The target is a DUF1016 family protein from Eubacteriales, and the sequence used here may be only one domain of it. The binder is a nanobody, a single antibody domain that reaches its target mainly through three loops, CDR1, CDR2 and CDR3. Both the structures and the outcomes below were computed by modelling the complex; nothing was measured in a laboratory, so real binding remains unknown.

Target: MNDAIISLNWGIGKRLSVELTGNNKPEYGKKVVAEVSKRLEQEYGSGFDKTSISRMIKFYQEFPDFEKVATLSQQLTWSHFVEILPIQDELKRDFYAAMCMQENWSVRTLRERKKSMLYERTAISKKPEERKEE

Starting nanobody: EVQLQESGGGLVQAGGSLRLSCAASGSISRAFAMGWYRQAPGKQREVVAVIYLDDDADYVDSVKGRFTISRDNAKNTVYLQMNSLKPEDTAVYYCNVIFPSSRNRIEWGKGTLVTVSS

A model of the two together, with the target as the first chain:
């Protein structure tokens, strides 16, 4: 279920991103997003508000490789991406996506680790091992 | 609500071809997207191919150039043409359709087994 929703949102974002950013200035993108959102909501119902449309565009722009999205969608939900997409630094974004995959984090755990600045603390925290622990 | 039934799976030797069909019990002309997914034993389900409302399609790299997704709205059917099959393509293949409804947006088929022998 989540894998199909993620693929859909990516595909919508791809189409809108290509249409919006091909020849046009960024300031016109907000007006087009609002118009597309209004048309889609009128024709298809809820799930296409301006925030959702903007996220789909950003999703494609931050994750343009369908193969990477296909891999992540095996484990991550759309809600995980909603938490990851605002992260502007690519290395930090990749760190949290990787941790979610490796550690099977819930969205709540992801939020908590982001708030505690885990990425930044990982670079700072170094301790020598005093004895073996198993 | 729309029900989906896959067919066309079976046993085939490596290098062979199969065509999967996904027949819908109702209209698919308004679907946002339709797709084929596969699940090999012990693995997570993965997307194989997705076709969108404008008939553009996306494929995972492992099947590009070998598989083609298509649809026939008049027959309410989605297809997956699979050529140059490899043993790693062995899986249960599921189709889906995604409608713009706010409830039950995704309908899934029951799956069809494809086995590719070396």

Numbering is sequential along each chain, so nanobody positions may differ from those in standard antibody schemes.

The site on the target was built mostly from helices, with a loop at one edge. It offered a greasy surface that included Ala4, Leu8, Ile12, Tyr44 and Phe48, and a second apolar area around Trp10, Phe66 and Ala70. Charged residues lay among them: Asp3 and Glu67 were acidic, Lys14 and Arg15 basic. In the starting nanobody, Phe32 of CDR1 and Ile98 and Pro100 of CDR3 covered the greasy surface, while Asp54, Asp56 and Asp58 of CDR2 paired with the basic residues. This was the first working design, and each variant was compared with the working design of its moment.

The first variant carried V50G in CDR2. The binder's Val50 made only light contact with the target's Ser7 and Phe66. The variant ranked worse. Gly50 reached nothing on the target, and the binder's Asp56 lost its salt bridge with Arg15, although the side chain of the binder's Tyr52 gained a hydrogen bond to the backbone of Ser7. Losing a small apolar side chain beside Phe66 probably contributed. The working design was unchanged.

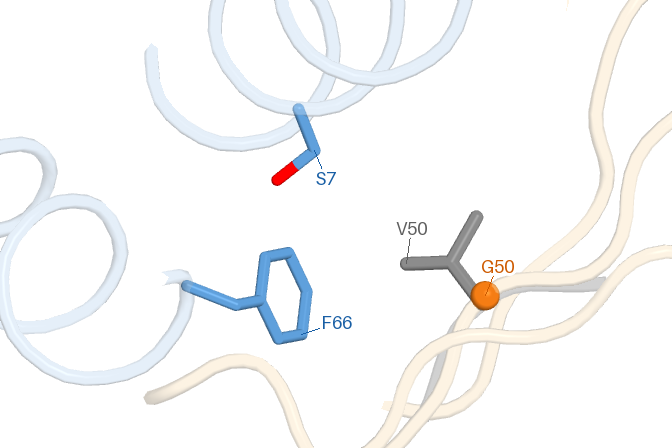
V50G in CDR2, with the old side chain in gray, the new one in orange and the target's Ser7 and Phe66 in blue. Dashes in these pictures mark polar contacts in a single prediction; a bond that most other predictions lack is treated as absent in the text.

Next came a pair of swaps in CDR3, I98V and S102L. The binder's Ile98 packed against the target's Ala4 and Leu8, while Ser102 sat at the margin near Ser46. Together they were predicted to diminish binding, and the pair was set aside. Val98 kept Leu8 but lost Ala4, and Leu102 gained no firmer hold on Ser46. The shorter side chain at 98 may have filled the greasy surface less well, but the pair does not show which swap did the harm.

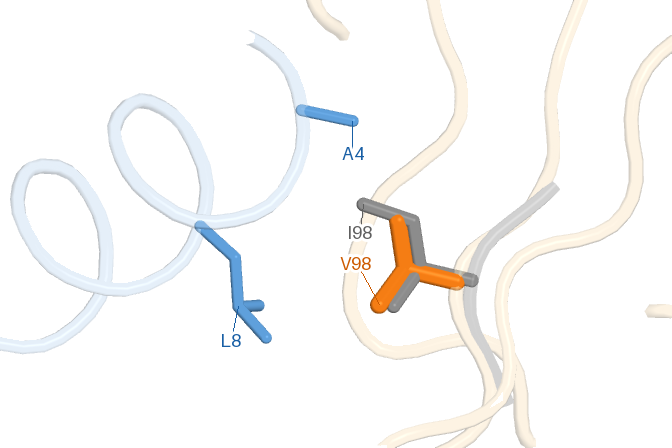
I98V in CDR3, beside the target's Ala4 and Leu8.

R105T changed a CDR3 residue, Arg105, that had no steady contact with the target. Predicted binding was essentially unchanged, and the working design stayed as it was. Thr105 made no steady contact either. Nearby, the binder's Phe32 exchanged Phe48 for Ile12, and its Pro100 picked up Phe48. A residue that does not touch the target can often be replaced at little cost, which fits this result.

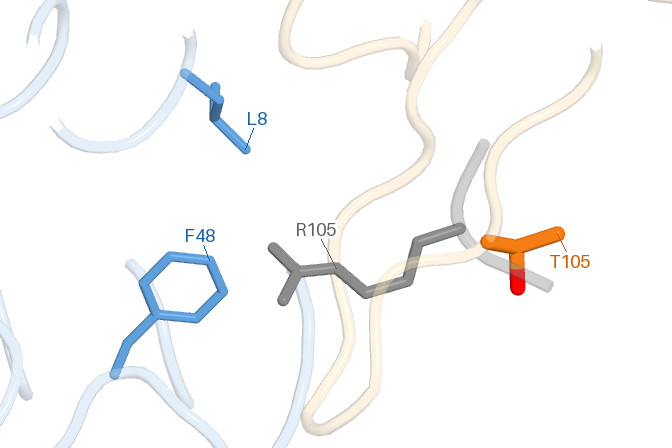
R105T in CDR3, with the target's Leu8 and Phe48 drawn.

Another double variant joined N96I to P100Y, both in CDR3. The binder's Asn96 brushed the target's Ala4, and Pro100 packed against Tyr44. This variant ranked far worse and was not kept. The model could no longer place either new residue reliably, so there are no new contacts to interpret. Two bulky side chains may have been hard to fit together here, but the swaps were not tested apart, and neither can be blamed alone.

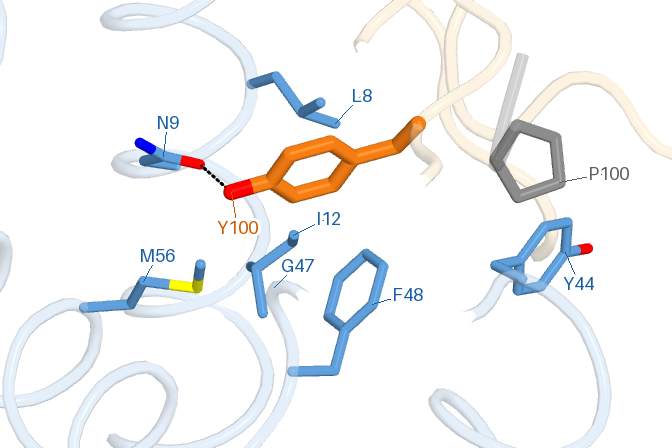
P100Y in CDR3, among the target's Leu8, Asn9, Ile12, Tyr44, Gly47, Phe48 and Met56.

Two neighbours in CDR2 were then changed together, L53D and D54G. The binder's Leu53 only grazed the target's Tyr44, whereas Asp54 formed a salt bridge with Arg15. The swaps in effect moved the acid one position along the loop. Predicted binding improved, and both were carried forward. The backbone of Asp53 now hydrogen-bonded to Arg15, while Gly54 touched nothing steadily. Several other contacts disappeared, including the Asp56 salt bridge with Arg15, so the contact list does not fully explain the gain. Retaining an acid near a basic residue is at least compatible with it.

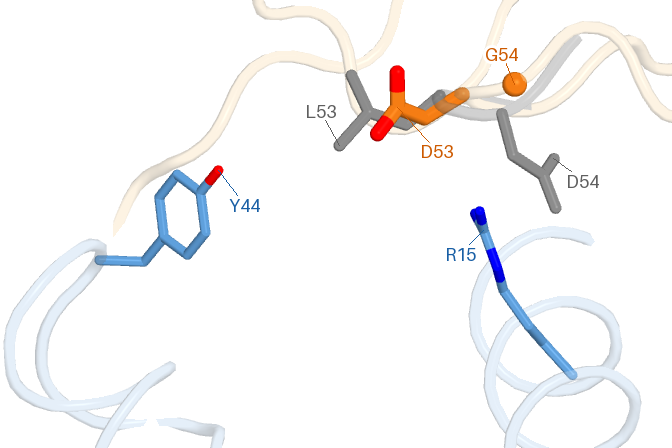
L53D and D54G in CDR2, with the target's Arg15 and Tyr44.

On this new working design, F32Y added a single hydroxyl group to the CDR1 aromatic ring. The binder's Phe32 packed against the target's Leu8, Tyr44 and Phe48. The variant ranked worse, and Phe32 was retained. Tyr32 kept all three neighbours, so the contacts themselves do not account for the drop. A plausible reason is the cost of placing a polar group against a largely greasy surface.

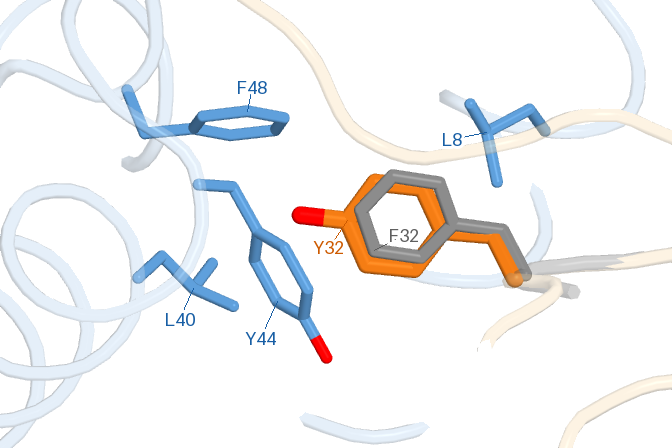
F32Y in CDR1, facing the target's Leu8, Leu40, Tyr44 and Phe48.

N104S shortened a polar CDR3 residue, Asn104, that lightly touched the target's Leu8. The outcome was about level with the working design, which was left alone. Ser104 had no steady contact, and the backbone hydrogen bond from the binder's Asp53 to Arg15 was no longer seen. The original contact was slight, so its loss probably mattered little.

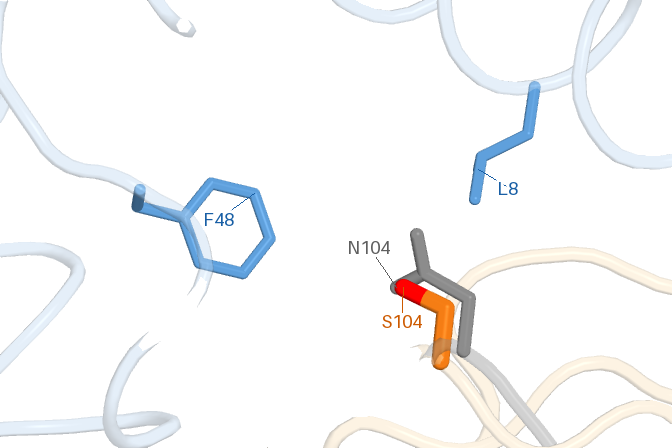
N104S in CDR3, near the target's Leu8 and Phe48.

I98E returned to the CDR3 position that packed against the target's Ala4 and Leu8, this time with an acid. It was predicted to destabilize the complex severely, and Ile98 stayed. Glu98 could not be placed with confidence. A negative charge would be poorly suited to this apolar spot, which offers it no evident partner.

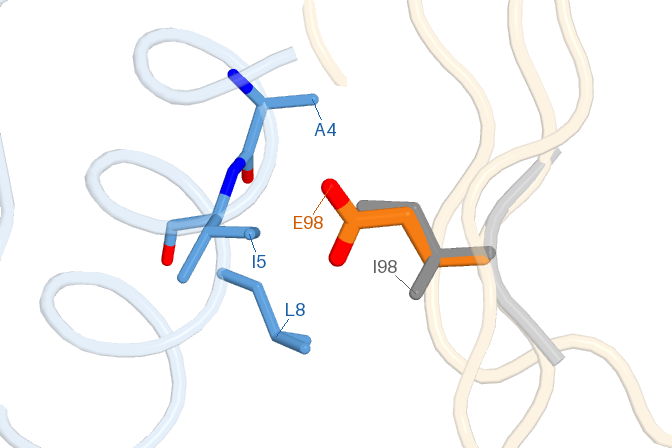
I98E in CDR3, laid onto the earlier design's pose beside the target's Ala4, Ile5 and Leu8.

P100L replaced the CDR3 proline, which packed against the target's Tyr44, with a longer, more flexible greasy side chain. The result was a predicted gain, and Leu100 joined the working design. It packed against Ile12, Tyr44 and Phe48. The binder's Val50 also settled on Phe66, and Ser102 formed a backbone-to-backbone hydrogen bond with Tyr44. Wider apolar coverage is the likeliest reason, even though Phe32 gave up Tyr44 and Phe48 while gaining Gly11.

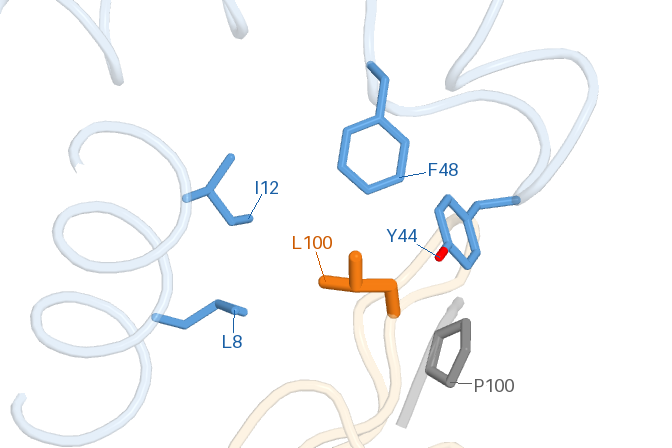
P100L in CDR3, with the target's Leu8, Ile12, Tyr44 and Phe48.

L100N then tested a polar side chain at the same place, where the binder's Leu100 was touching Ile12, Tyr44 and Phe48. The variant ranked worse and Leu100 was kept. Asn100 held only Tyr44. The binder's Val50 also lost Phe66, and its Asp53 lost a salt bridge with Arg15. The amide probably suited the greasy neighbours less well than leucine had.

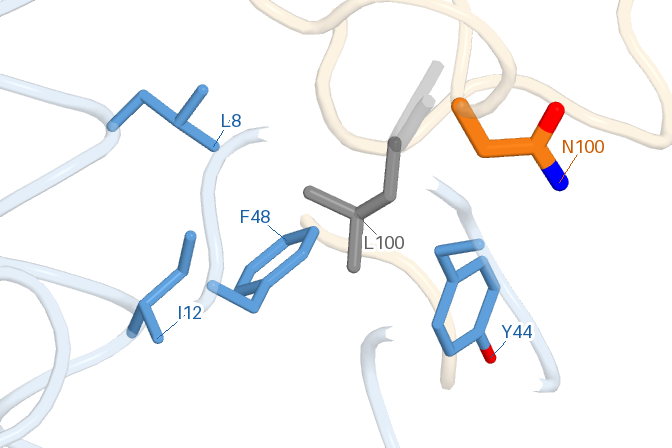
L100N in CDR3, with the target's Leu8, Ile12, Tyr44 and Phe48.

Y52R put a positive charge into CDR2. The binder's Tyr52 had made only light contact with the target's Trp10 and Gly11, and the basic Lys14 was close by. The swap was predicted to boost binding, and Arg52 was carried forward. It packed more fully on Trp10 and Gly11, despite sitting near the like charge of Lys14. Arginine's long side chain can lie well against an aromatic ring, which may have outweighed that repulsion and the loss of two apolar contacts in CDR3.

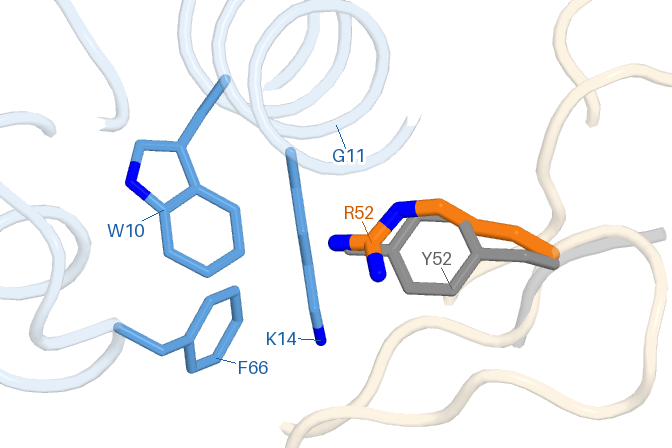
Y52R in CDR2, with the target's Trp10, Gly11, Lys14 and Phe66.

S101I placed a bulky greasy residue in CDR3, where the binder's Ser101 lightly touched the target's Tyr44 and Phe48. Predicted binding was reduced, and Ser101 remained. Ile101 did pack on Tyr44, but the neighbouring Ser102 lost both its backbone hydrogen bond with Tyr44 and its packing on Gly45. The added bulk may have disturbed that neighbour.

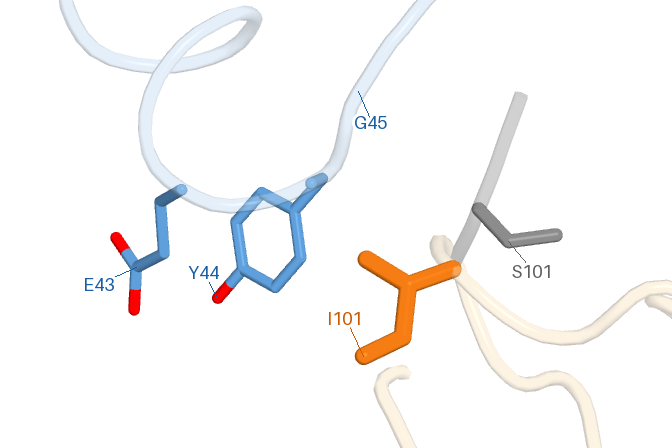
S101I in CDR3, near the target's Glu43, Tyr44 and Gly45.

S101M tried a longer, more flexible greasy side chain at that same serine, which still sat lightly against Tyr44 and Phe48. This variant also ranked worse and was dropped. Met101 made no firmer contact than serine had, and the binder's Ser102 again lost its packing on Gly45. Extra size here apparently brought too little in return.

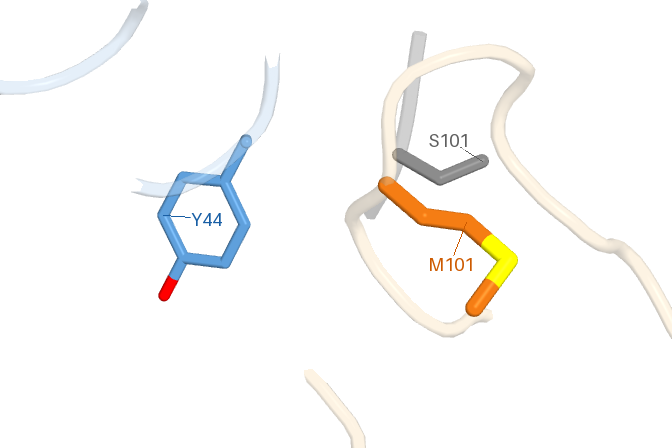
S101M in CDR3, beside the target's Tyr44.

D58N and S102N were introduced together. The binder's Asp58, in CDR2, packed on the target's Trp10 and Phe66 and formed a salt bridge with Lys14; Ser102, in CDR3, held Tyr44 through its backbone and packed on Gly45. The pair showed a predicted loss, and neither swap was adopted. Asn58 kept its packing but not the salt bridge, while Asn102 preserved both contacts of the serine. The missing charge is the likelier cause, though the swaps were never separated.

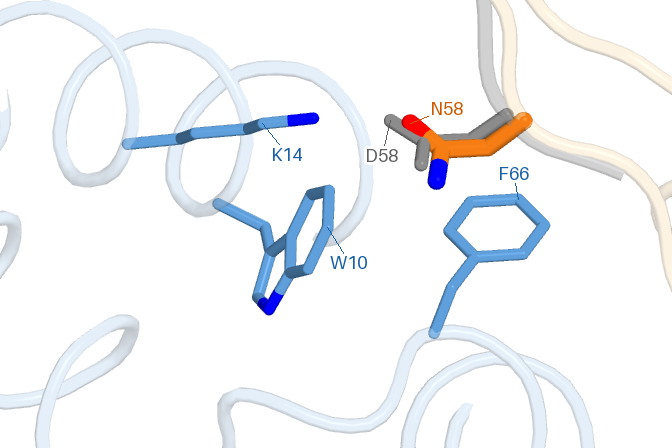
D58N in CDR2, with the target's Trp10, Lys14 and Phe66.

L100P put proline back at position 100, now in the company of the CDR2 changes. The binder's Leu100 was packing on the target's Tyr44 and Phe48. The variant ranked far worse, so leucine stayed. Pro100 kept Tyr44 but lost Phe48. The binder's Phe32 shifted from Gly11 and Ile12 to Tyr44 and Phe48, and Arg52 lost its packing on Trp10. Proline's smaller, rigid side chain probably covered the surface less well.

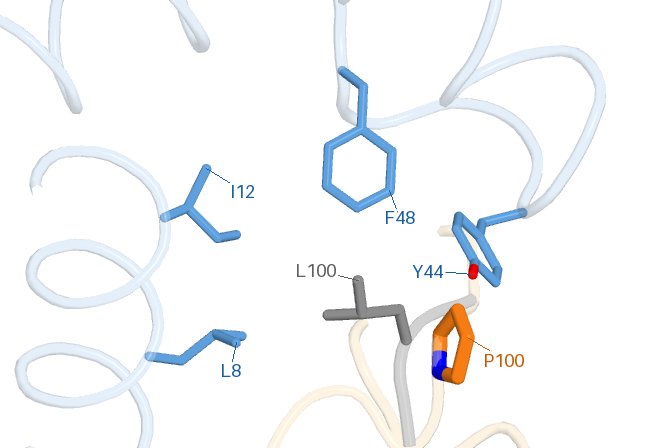
L100P in CDR3, with the target's Leu8, Ile12, Tyr44 and Phe48.

The best design overall was therefore the one carrying L53D, D54G, P100L and Y52R, and it ranked far better than the starting nanobody.

Final nanobody: EVQLQESGGGLVQAGGSLRLSCAASGSISRAFAMGWYRQAPGKQREVVAVIRDGDDADYVDSVKGRFTISRDNAKNTVYLQMNSLKPEDTAVYYCNVIFLSSRNRIEWGKGTLVTVSS

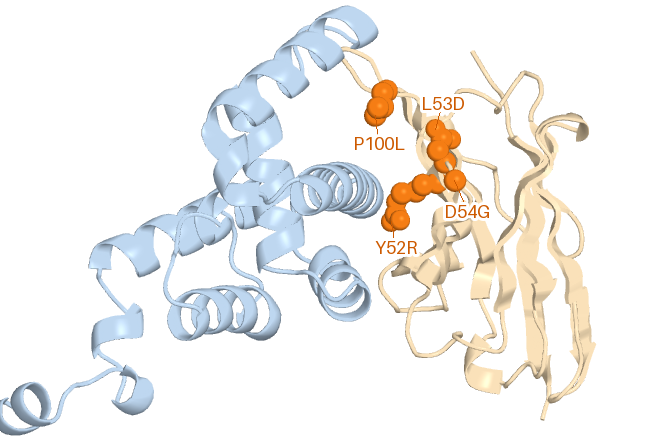
The whole final complex, with the target in pale blue, the binder in pale orange and the side chains that differ from the start as orange spheres.

For this target, the predictions favor a greasy centre framed by well-placed charge. Binder position 100 was the clearest case: leucine outranked both proline and asparagine, so an apolar side chain able to span Tyr44 and Phe48 looks best. Position 32 favored phenylalanine over tyrosine, and position 98 should stay apolar, since glutamate fared very badly; whether valine alone would hurt there is unsettled.

In CDR2, arginine at 52 suited Trp10 and Gly11 better than tyrosine did. Aspartate at 53 with glycine at 54 worked as a pair, but their separate shares are unknown. An acid at 58, facing Lys14, is probably worth keeping, and valine at 50 was preferred to glycine.

The predictions also advise against greasy bulk at 101, where serine outranked isoleucine and methionine. Positions 104 and 105 tolerated the single swaps tried, which makes them reasonable places to change a residue for other purposes.